Mutating a nanobody against a Methanobrevibacter adhesin

The target was an adhesin from Methanobrevibacter sp., a methane-producing archaeon, and the sequence used may represent a single domain of the protein. The site consisted mainly of beta strands and the loops adjoining them, and the binder was a nanobody. All structures here were computed, and every change in binding is a prediction that no experiment has checked.

Target sequence: MLYIDNDNNITLTRSDNATLELTVKDDGMTYDFSNDLVQFTVKRNTVTETVIFQKTFTAGVILIEPSDTSTLNYTDLVYDVQLIKQGGGVYTVIPPRKFTIAEEVNFNVTG

Starting nanobody sequence: QVQLVESGGGLVQAGGSLRLSCAASGSTSRAIEMGWYRQAPGKQREVVATSGDSGYTKYADSVKGRFTISRDNDKNTVDLQMNNLKPEDTADYYCRAIFYPTPNTVHQYWGQGTQVTVSS

Folding the sequences together gives this model.
Amino acid sequence: MLYIDNDNNITLTRSDNATLELTVKDDGMTYDFSNDLVQFTVKRNTVTETVIFQKTFTAGVILIEPSDTSTLNYTDLVYDVQLIKQGGGVYTVIPPRKFTIAEEVNFNVTG
Amino acid sequence: QVQLVESGGGLVQAGGSLRLSCAASGSTSRAIEMGWYRQAPGKQREVVATSGDSGYTKYADSVKGRFTISRDNDKNTVDLQMNNLKPEDTADYYCRAIFYPTPNTVHQYWGQGTQVTVSS
């Protein structure tokens, strides 16, 4: 299952489907980022250049698929969310937080 | 309801120093990240330095070693010590704060800006 704490640390069961929603308010107003590139990036740690997987928010939503996590060797990962404006400006939306893969109790994976 | 107020800008000669200060008011929680951005005339706003509630800091390459960001989580304040200022540091400087009122919801706020002018 997907669990997100108050500090935006994520725990996701290995090989689960998950939908992750993001809402941004800018000075109290709902921010429309439909014209911006908003990226969810998962890495082993904050130092490596290697991206484990990356998703782009569409209508405030990303889908994490079973294949994103099924074969990973590490369970203690990090993620961030960045917004890239059409003119190239880069803004942090979520600074680096934990992304933890929990093990399945039931290994009945058919994919 | 959250308001950010910057101070400390002004005119300084190249090689000089300034300290910018920003305070966030109207929040019942601490900011997750506070930081400084700048915008020179005719240019896009760019990140200068950010500081997270866990102590993480980030600097633009152009200011590393010259600028130091610091924050007081209890007061929701963030300062930027700017040393060895160069004419290319001339810009409007804006404070930004982000809060997480609930999981997956990000609130960001901007200050009105403070002008820094570095004369050669």

Residues are numbered sequentially along each chain, without an antibody numbering scheme. In the starting model, the nanobody's third binding loop, CDR3, ran alongside the target from Thr23 to Asp27, joined to it by backbone hydrogen bonds. Other binder residues met a second stretch of the target, from Gly87 to Arg97. There, Ile32 in CDR1 rested on the target's Pro95, Asp53 in CDR2 formed a salt bridge with its Arg97, and the framework residues Tyr37 and Trp110 lay against its Tyr91. Each mutant was made from the running best, initially this starting design, and compared with it.

The first mutation changed the binder's asparagine 104 to glycine. In CDR3, Asn104 had touched the target's Glu21 and made hydrogen bonds through its backbone to Asn8 and Thr23. The mutant scored about level with the running best and was not kept. Gly104 lost the Glu21 contact but retained the hydrogen bonds, which need no side chain. This suggested that the asparagine side chain had been adding little.

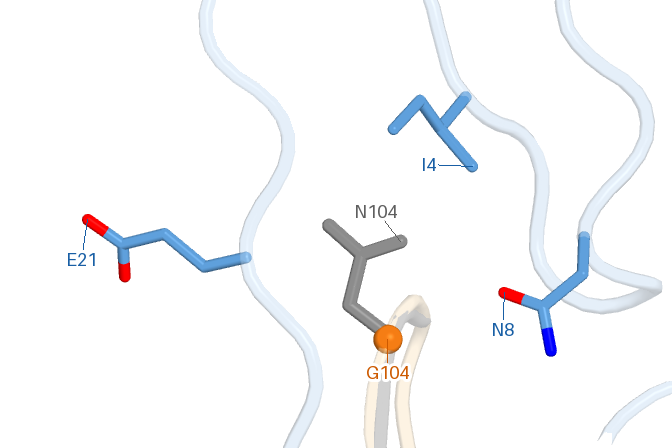
Asparagine 104 to glycine, with the old side chain in gray, the new residue in orange and the target's Ile4, Asn8 and Glu21 in blue. Dashes in these pictures mark polar contacts in a single prediction; only those that persist from model to model count as bonds in the text.

Farther along CDR3, valine 106 was changed to alanine. Val106 had paired its backbone with the target's Thr23 and Lys25 while leaning on Val93. This mutant was predicted to bind more weakly and was set aside. It could not be placed on the target with confidence, so its contacts were unknown. Alanine may have been too short to cover the nonpolar surface that valine had reached.

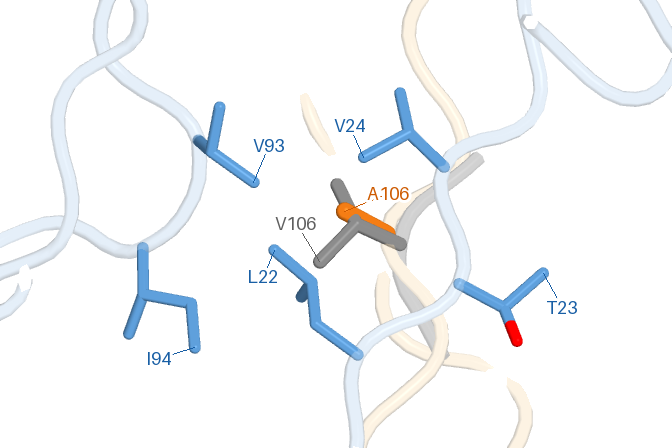
Valine 106 to alanine, shown with the target's Leu22, Thr23, Val24, Val93 and Ile94.

Another mutant changed valine 106 to tryptophan, putting a large aromatic side chain where valine had met the target's Val93. It scored below the running best, and valine stayed. No reliable bound arrangement emerged. A residue held by backbone pairing has little freedom to shift, so the rings plausibly could not fit without pushing the chains apart.

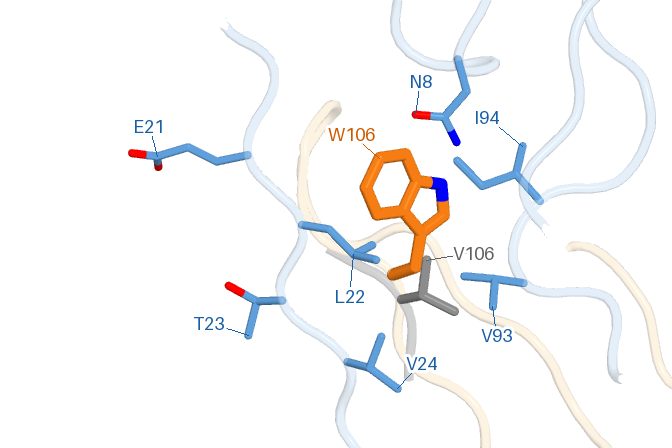
Valine 106 to tryptophan, among target residues including Glu21, Leu22, Thr23, Val93 and Ile94.

At the base of CDR3, arginine 96 was mutated to glutamate. Arg96 had formed a hydrogen bond with the backbone of the target's Thr92. The result was a predicted loss, and the mutation was dropped. The modelled complex was too uncertain to inspect, but the chemistry offered a likely reason: arginine can donate a hydrogen bond to a backbone carbonyl, whereas the shorter, negatively charged glutamate cannot.

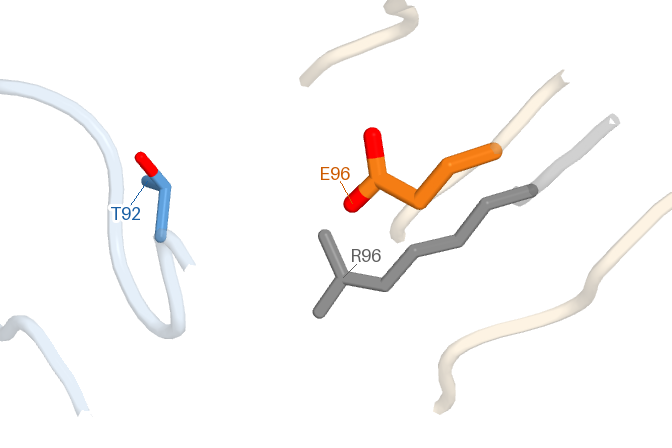
Arginine 96 to glutamate, beside the target's Thr92.

The next mutation changed the binder's valine 106 to threonine. This preserved the branched shape that had rested on the target's Val93 while exchanging a methyl group for a hydroxyl. The mutant underperformed in silico and was discarded, with no dependable picture of its interface. Taken with alanine and tryptophan, it suggested that the position needed both a size near valine's and a nonpolar surface. Burying a hydroxyl is costly unless it finds a hydrogen bond partner.

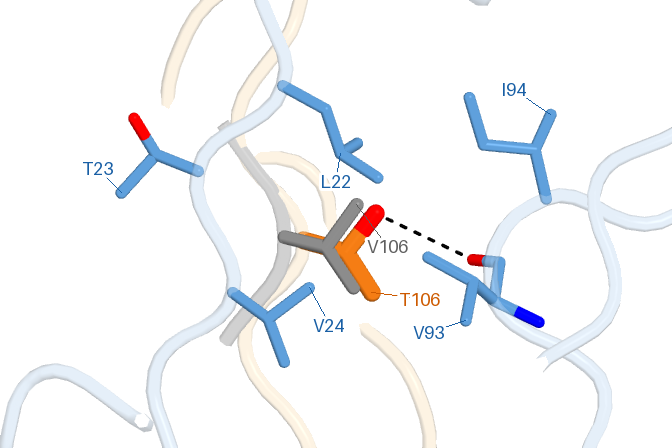
Valine 106 to threonine, with the target's Leu22, Thr23, Val24, Val93 and Ile94.

The binder's arginine 96 was then changed to glycine, removing the side chain that had reached the backbone of the target's Thr92. Predicted binding was weaker, so Arg96 remained. How this mutant sat on the target was unresolved. Because removing the side chain also hurt, glutamate's negative charge was probably not the whole explanation for the earlier loss. Both replacements gave up arginine's reach and its ability to donate a side-chain hydrogen bond.

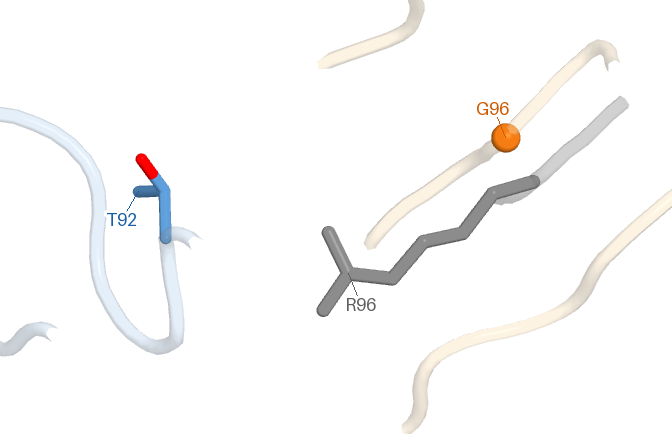
Arginine 96 to glycine, shown with the target's Thr92.

Elsewhere in CDR3, tyrosine 100 was mutated to leucine. Tyr100 had lain against the target's Asp7, Asn8 and Ile94. The two designs performed about equally in silico, leaving the running best unchanged. Leu100 kept only the Asn8 contact, but the binder's Ile98 now met the target's Thr92, and its Val106 reached the target's Ile94. These gains may have offset what was lost with the ring.

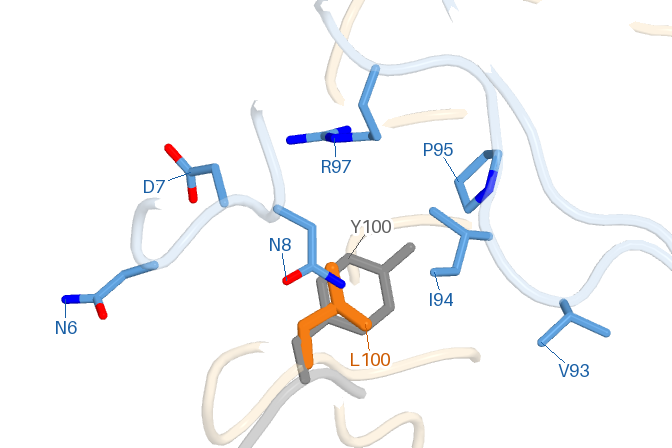
Tyrosine 100 to leucine, near target residues including Asp7, Asn8, Ile94 and Arg97.

Toward the end of CDR3, glutamine 108 was changed to arginine. Gln108 had paired its backbone with the target's Lys25 and Asp27, and had both touched and hydrogen-bonded to Asp26. The mutant scored below the running best and was not retained. Its placement was uncertain, leaving no contacts to explain the loss. Arginine might seem a natural partner for nearby aspartates, but its extra length, or the positive charge of the target's Lys25, may have prevented a good fit.

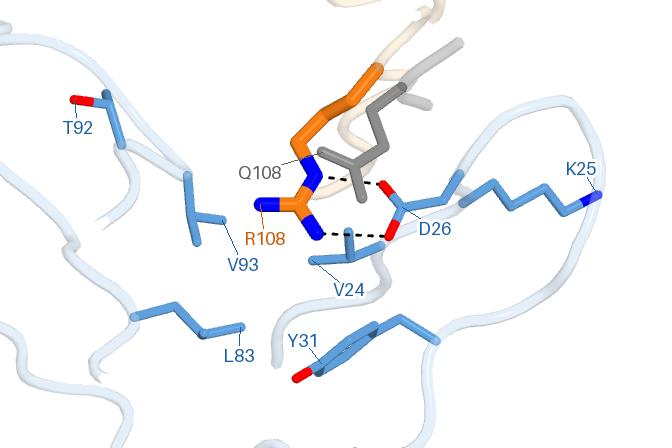
Glutamine 108 to arginine, with target residues including Val24, Lys25, Asp26 and Tyr31.

The binder's asparagine 104 was next mutated to leucine, replacing the polar side chain beside the target's Glu21 with a nonpolar one of similar size. This mutant was predicted to bind more tightly and became the running best. Leu104 preserved the backbone hydrogen bonds to the target's Asn8 and Thr23, still touched Glu21, and also reached Ile4 and Leu20. The gain probably came from covering a hydrophobic patch that neither asparagine nor glycine had used. A position that tolerates losing its side chain can therefore still benefit from a different one.

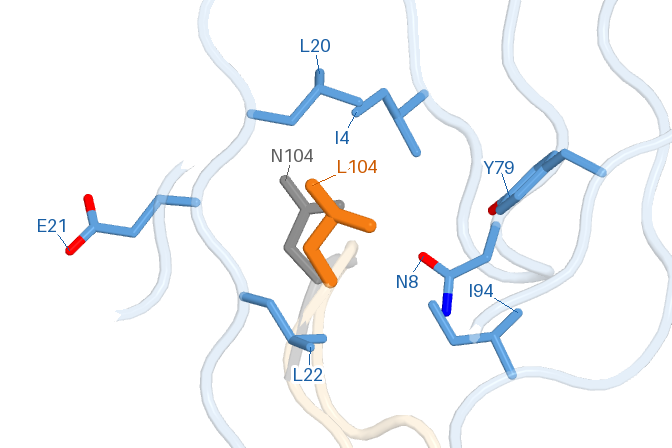
Asparagine 104 to leucine, among target residues including Ile4, Asn8, Leu20 and Glu21.

With Leu104 in place, the neighboring proline 103 was changed to leucine. Pro103 had rested against the target's Ile4. The predicted loss was large, and proline was kept. The modelling gave no trustworthy position for the mutant. Leucine is also hydrophobic, so the likelier issue was shape: proline's compact ring restricts the backbone and may have held CDR3 in a conformation suited to the target.

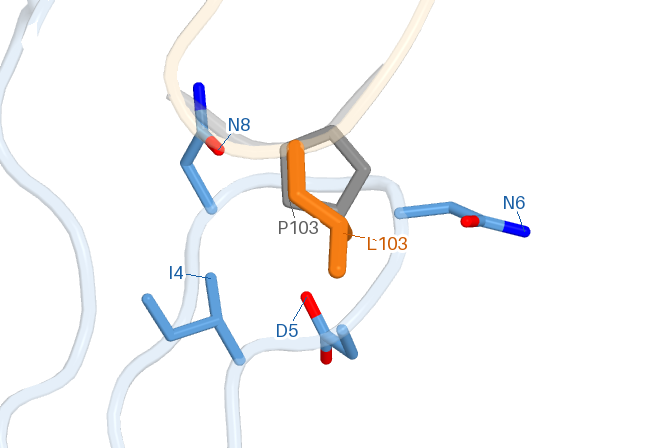
Proline 103 to leucine, beside the target's Ile4, Asp5, Asn6 and Asn8.

Another mutant changed the binder's tyrosine 100 to arginine, placing a positive charge where the ring had met the target's Asp7, Asn8 and Ile94. It scored far below the running best and was dropped. No convincing complex was obtained. Any attraction to Asp7 was apparently outweighed, perhaps by the cost of bringing a charge against the nonpolar Ile94 and near the target's own Arg97. The uncharged leucine had carried no such cost.

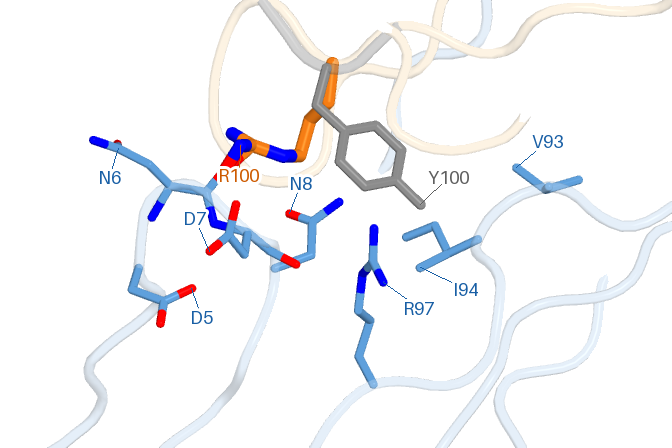
Tyrosine 100 to arginine, with target residues including Asp5, Asp7, Asn8, Ile94 and Arg97.

The same tyrosine 100 was then mutated to phenylalanine, removing only the hydroxyl from the side chain that lay on the target's Asp7, Asn8 and Ile94. This brought a large predicted gain, and the mutant became the running best, carrying both Leu104 and Phe100. The new residue kept tyrosine's contacts and also touched the target's Arg97. Together with leucine and arginine, this suggested a preference for a flat, nonpolar side chain, with tyrosine's hydroxyl possibly costly to bury. The small change in contacts did not by itself explain so large an effect.

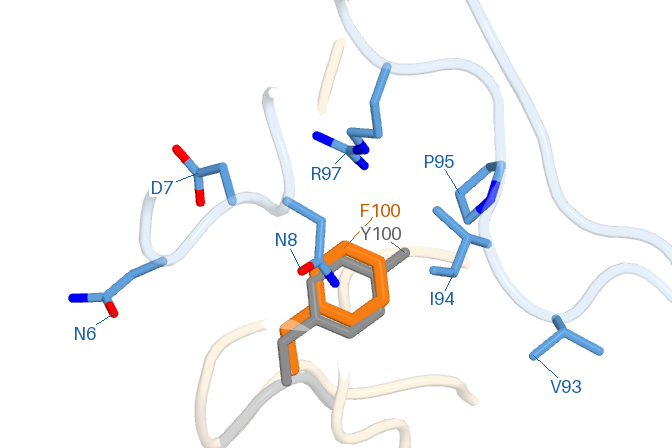
Tyrosine 100 to phenylalanine, near target residues including Asp7, Asn8, Ile94 and Arg97.

In CDR2, serine 54 was changed to aspartate. Ser54 had made no consistent contact with the target. Predicted binding was essentially unchanged, and the mutation was not carried forward. Asp54 found no lasting partner either, so the added charge probably sat too far from the target to matter.

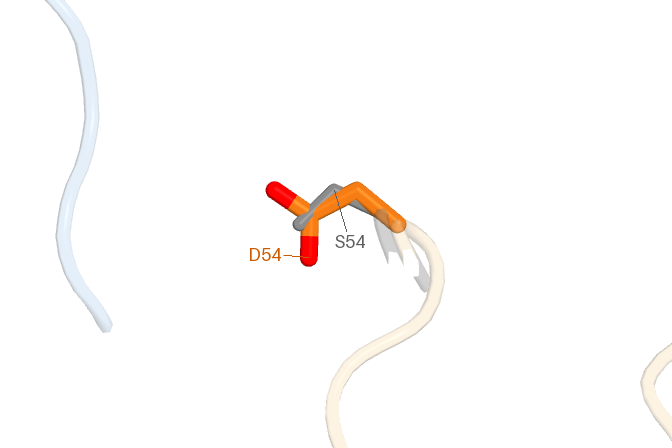
Serine 54 to aspartate, with no target residue near enough to be drawn.

Also in CDR2, lysine 58 was mutated to glycine. Lys58 had only grazed the target's Gln82. The mutant scored about the same as the running best, which stayed as it was. Gly58 had no persistent contact with the target, suggesting that the lysine's glancing touch had been worth little.

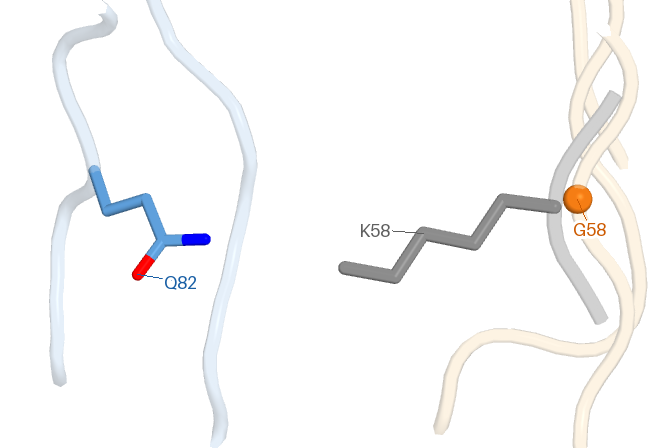
Lysine 58 to glycine, shown with the target's Gln82.

In CDR1, glutamate 33 was changed to leucine. In the running best, Glu33 had made only faint contact with the target's Thr92 and Pro95. The mutant outperformed that design in silico and replaced it. Leu33 settled against both target residues, and the binder's Arg96 gained a contact with the target's Tyr91. Proline's ring and threonine's methyl group offer nonpolar surface, which likely suited leucine better than a carboxylate that prefers to stay in water.

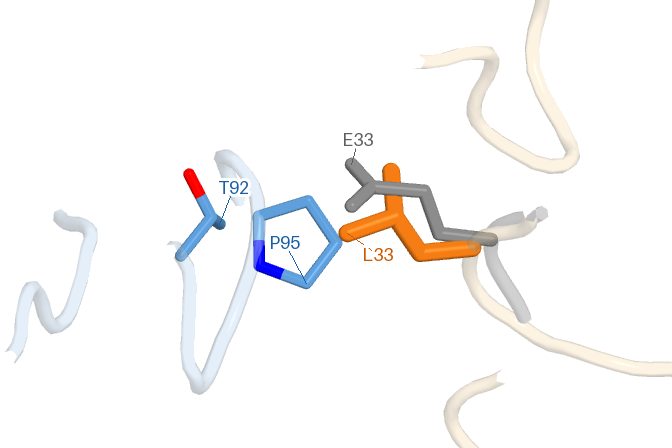
Glutamate 33 to leucine, beside the target's Thr92 and Pro95.

Back in CDR3, histidine 107 was mutated to aspartate. His107 had lain against the target's Lys25. There was no clear predicted gain or loss, and histidine was retained. Despite their opposite charges, Asp107 only brushed Lys25. The binder's Thr105 gained a contact with the target's Thr23, while its Gln108 lost the hydrogen bond to the target's Asp26 and its Trp110 lost the backbone hydrogen bond to Asp27. The contacts did not fully explain why these changes balanced out.

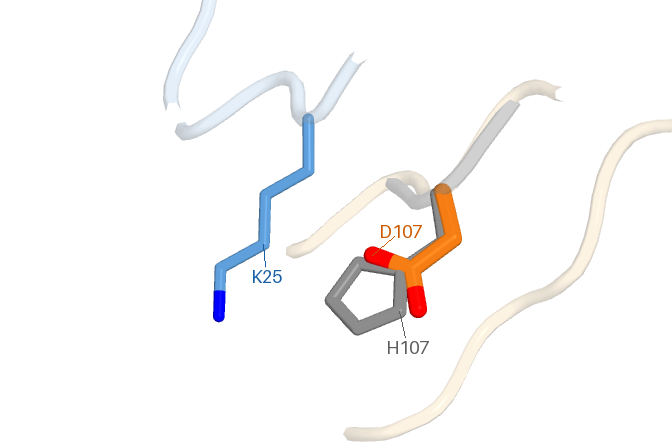
Histidine 107 to aspartate, next to the target's Lys25.

The best design overall combined three mutations: glutamate 33 to leucine, tyrosine 100 to phenylalanine and asparagine 104 to leucine. It scored far above the starting nanobody, and its interface was predicted with confidence.

Final nanobody sequence: QVQLVESGGGLVQAGGSLRLSCAASGSTSRAILMGWYRQAPGKQREVVATSGDSGYTKYADSVKGRFTISRDNDKNTVDLQMNNLKPEDTADYYCRAIFFPTPLTVHQYWGQGTQVTVSS

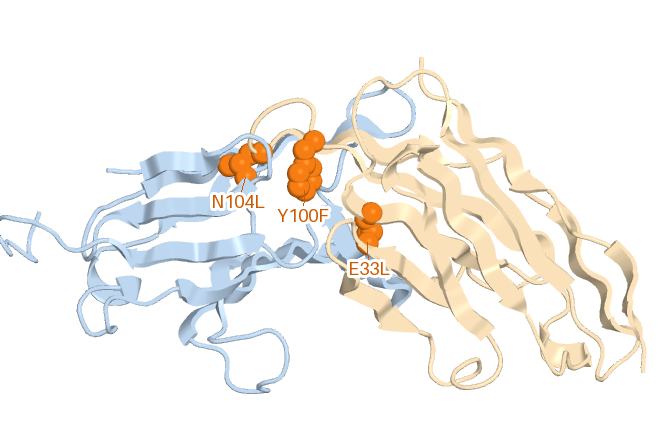
The whole final complex, with the target in pale blue, the binder in pale orange and the side chains that differ from the start as orange spheres.

For this target, the predictions favored a binder whose CDR3 paired its backbone, at positions 104, 106 and 108, with the target's Thr23, Lys25 and Asp27, and surrounded that pairing with well-fitted nonpolar side chains. They favored leucine at binder position 104 against the target's Ile4 and Leu20, phenylalanine at 100 against Asp7, Asn8 and Ile94, and leucine at 33 against Thr92 and Pro95. They also favored keeping the binder's compact Val106, its rigid Pro103, and the hydrogen-bonding side chains of Arg96 and Gln108. The binder's Tyr37 and Trp110 still lay on the target's Tyr91, and its Asp53 still formed a salt bridge with the target's Arg97, although no mutant tested their importance.

The predictions disfavored a smaller, much bulkier or polar side chain at binder position 106, and the replacements tried for Pro103 and Arg96. Adding a charge near an oppositely charged target residue brought no predicted benefit: arginine at 100 or 108 underperformed, and aspartate at 107 made little difference. The mutations at the peripheral positions 54 and 58 were also neutral. Every predicted gain came from making a side chain already at the interface less polar while keeping roughly its size.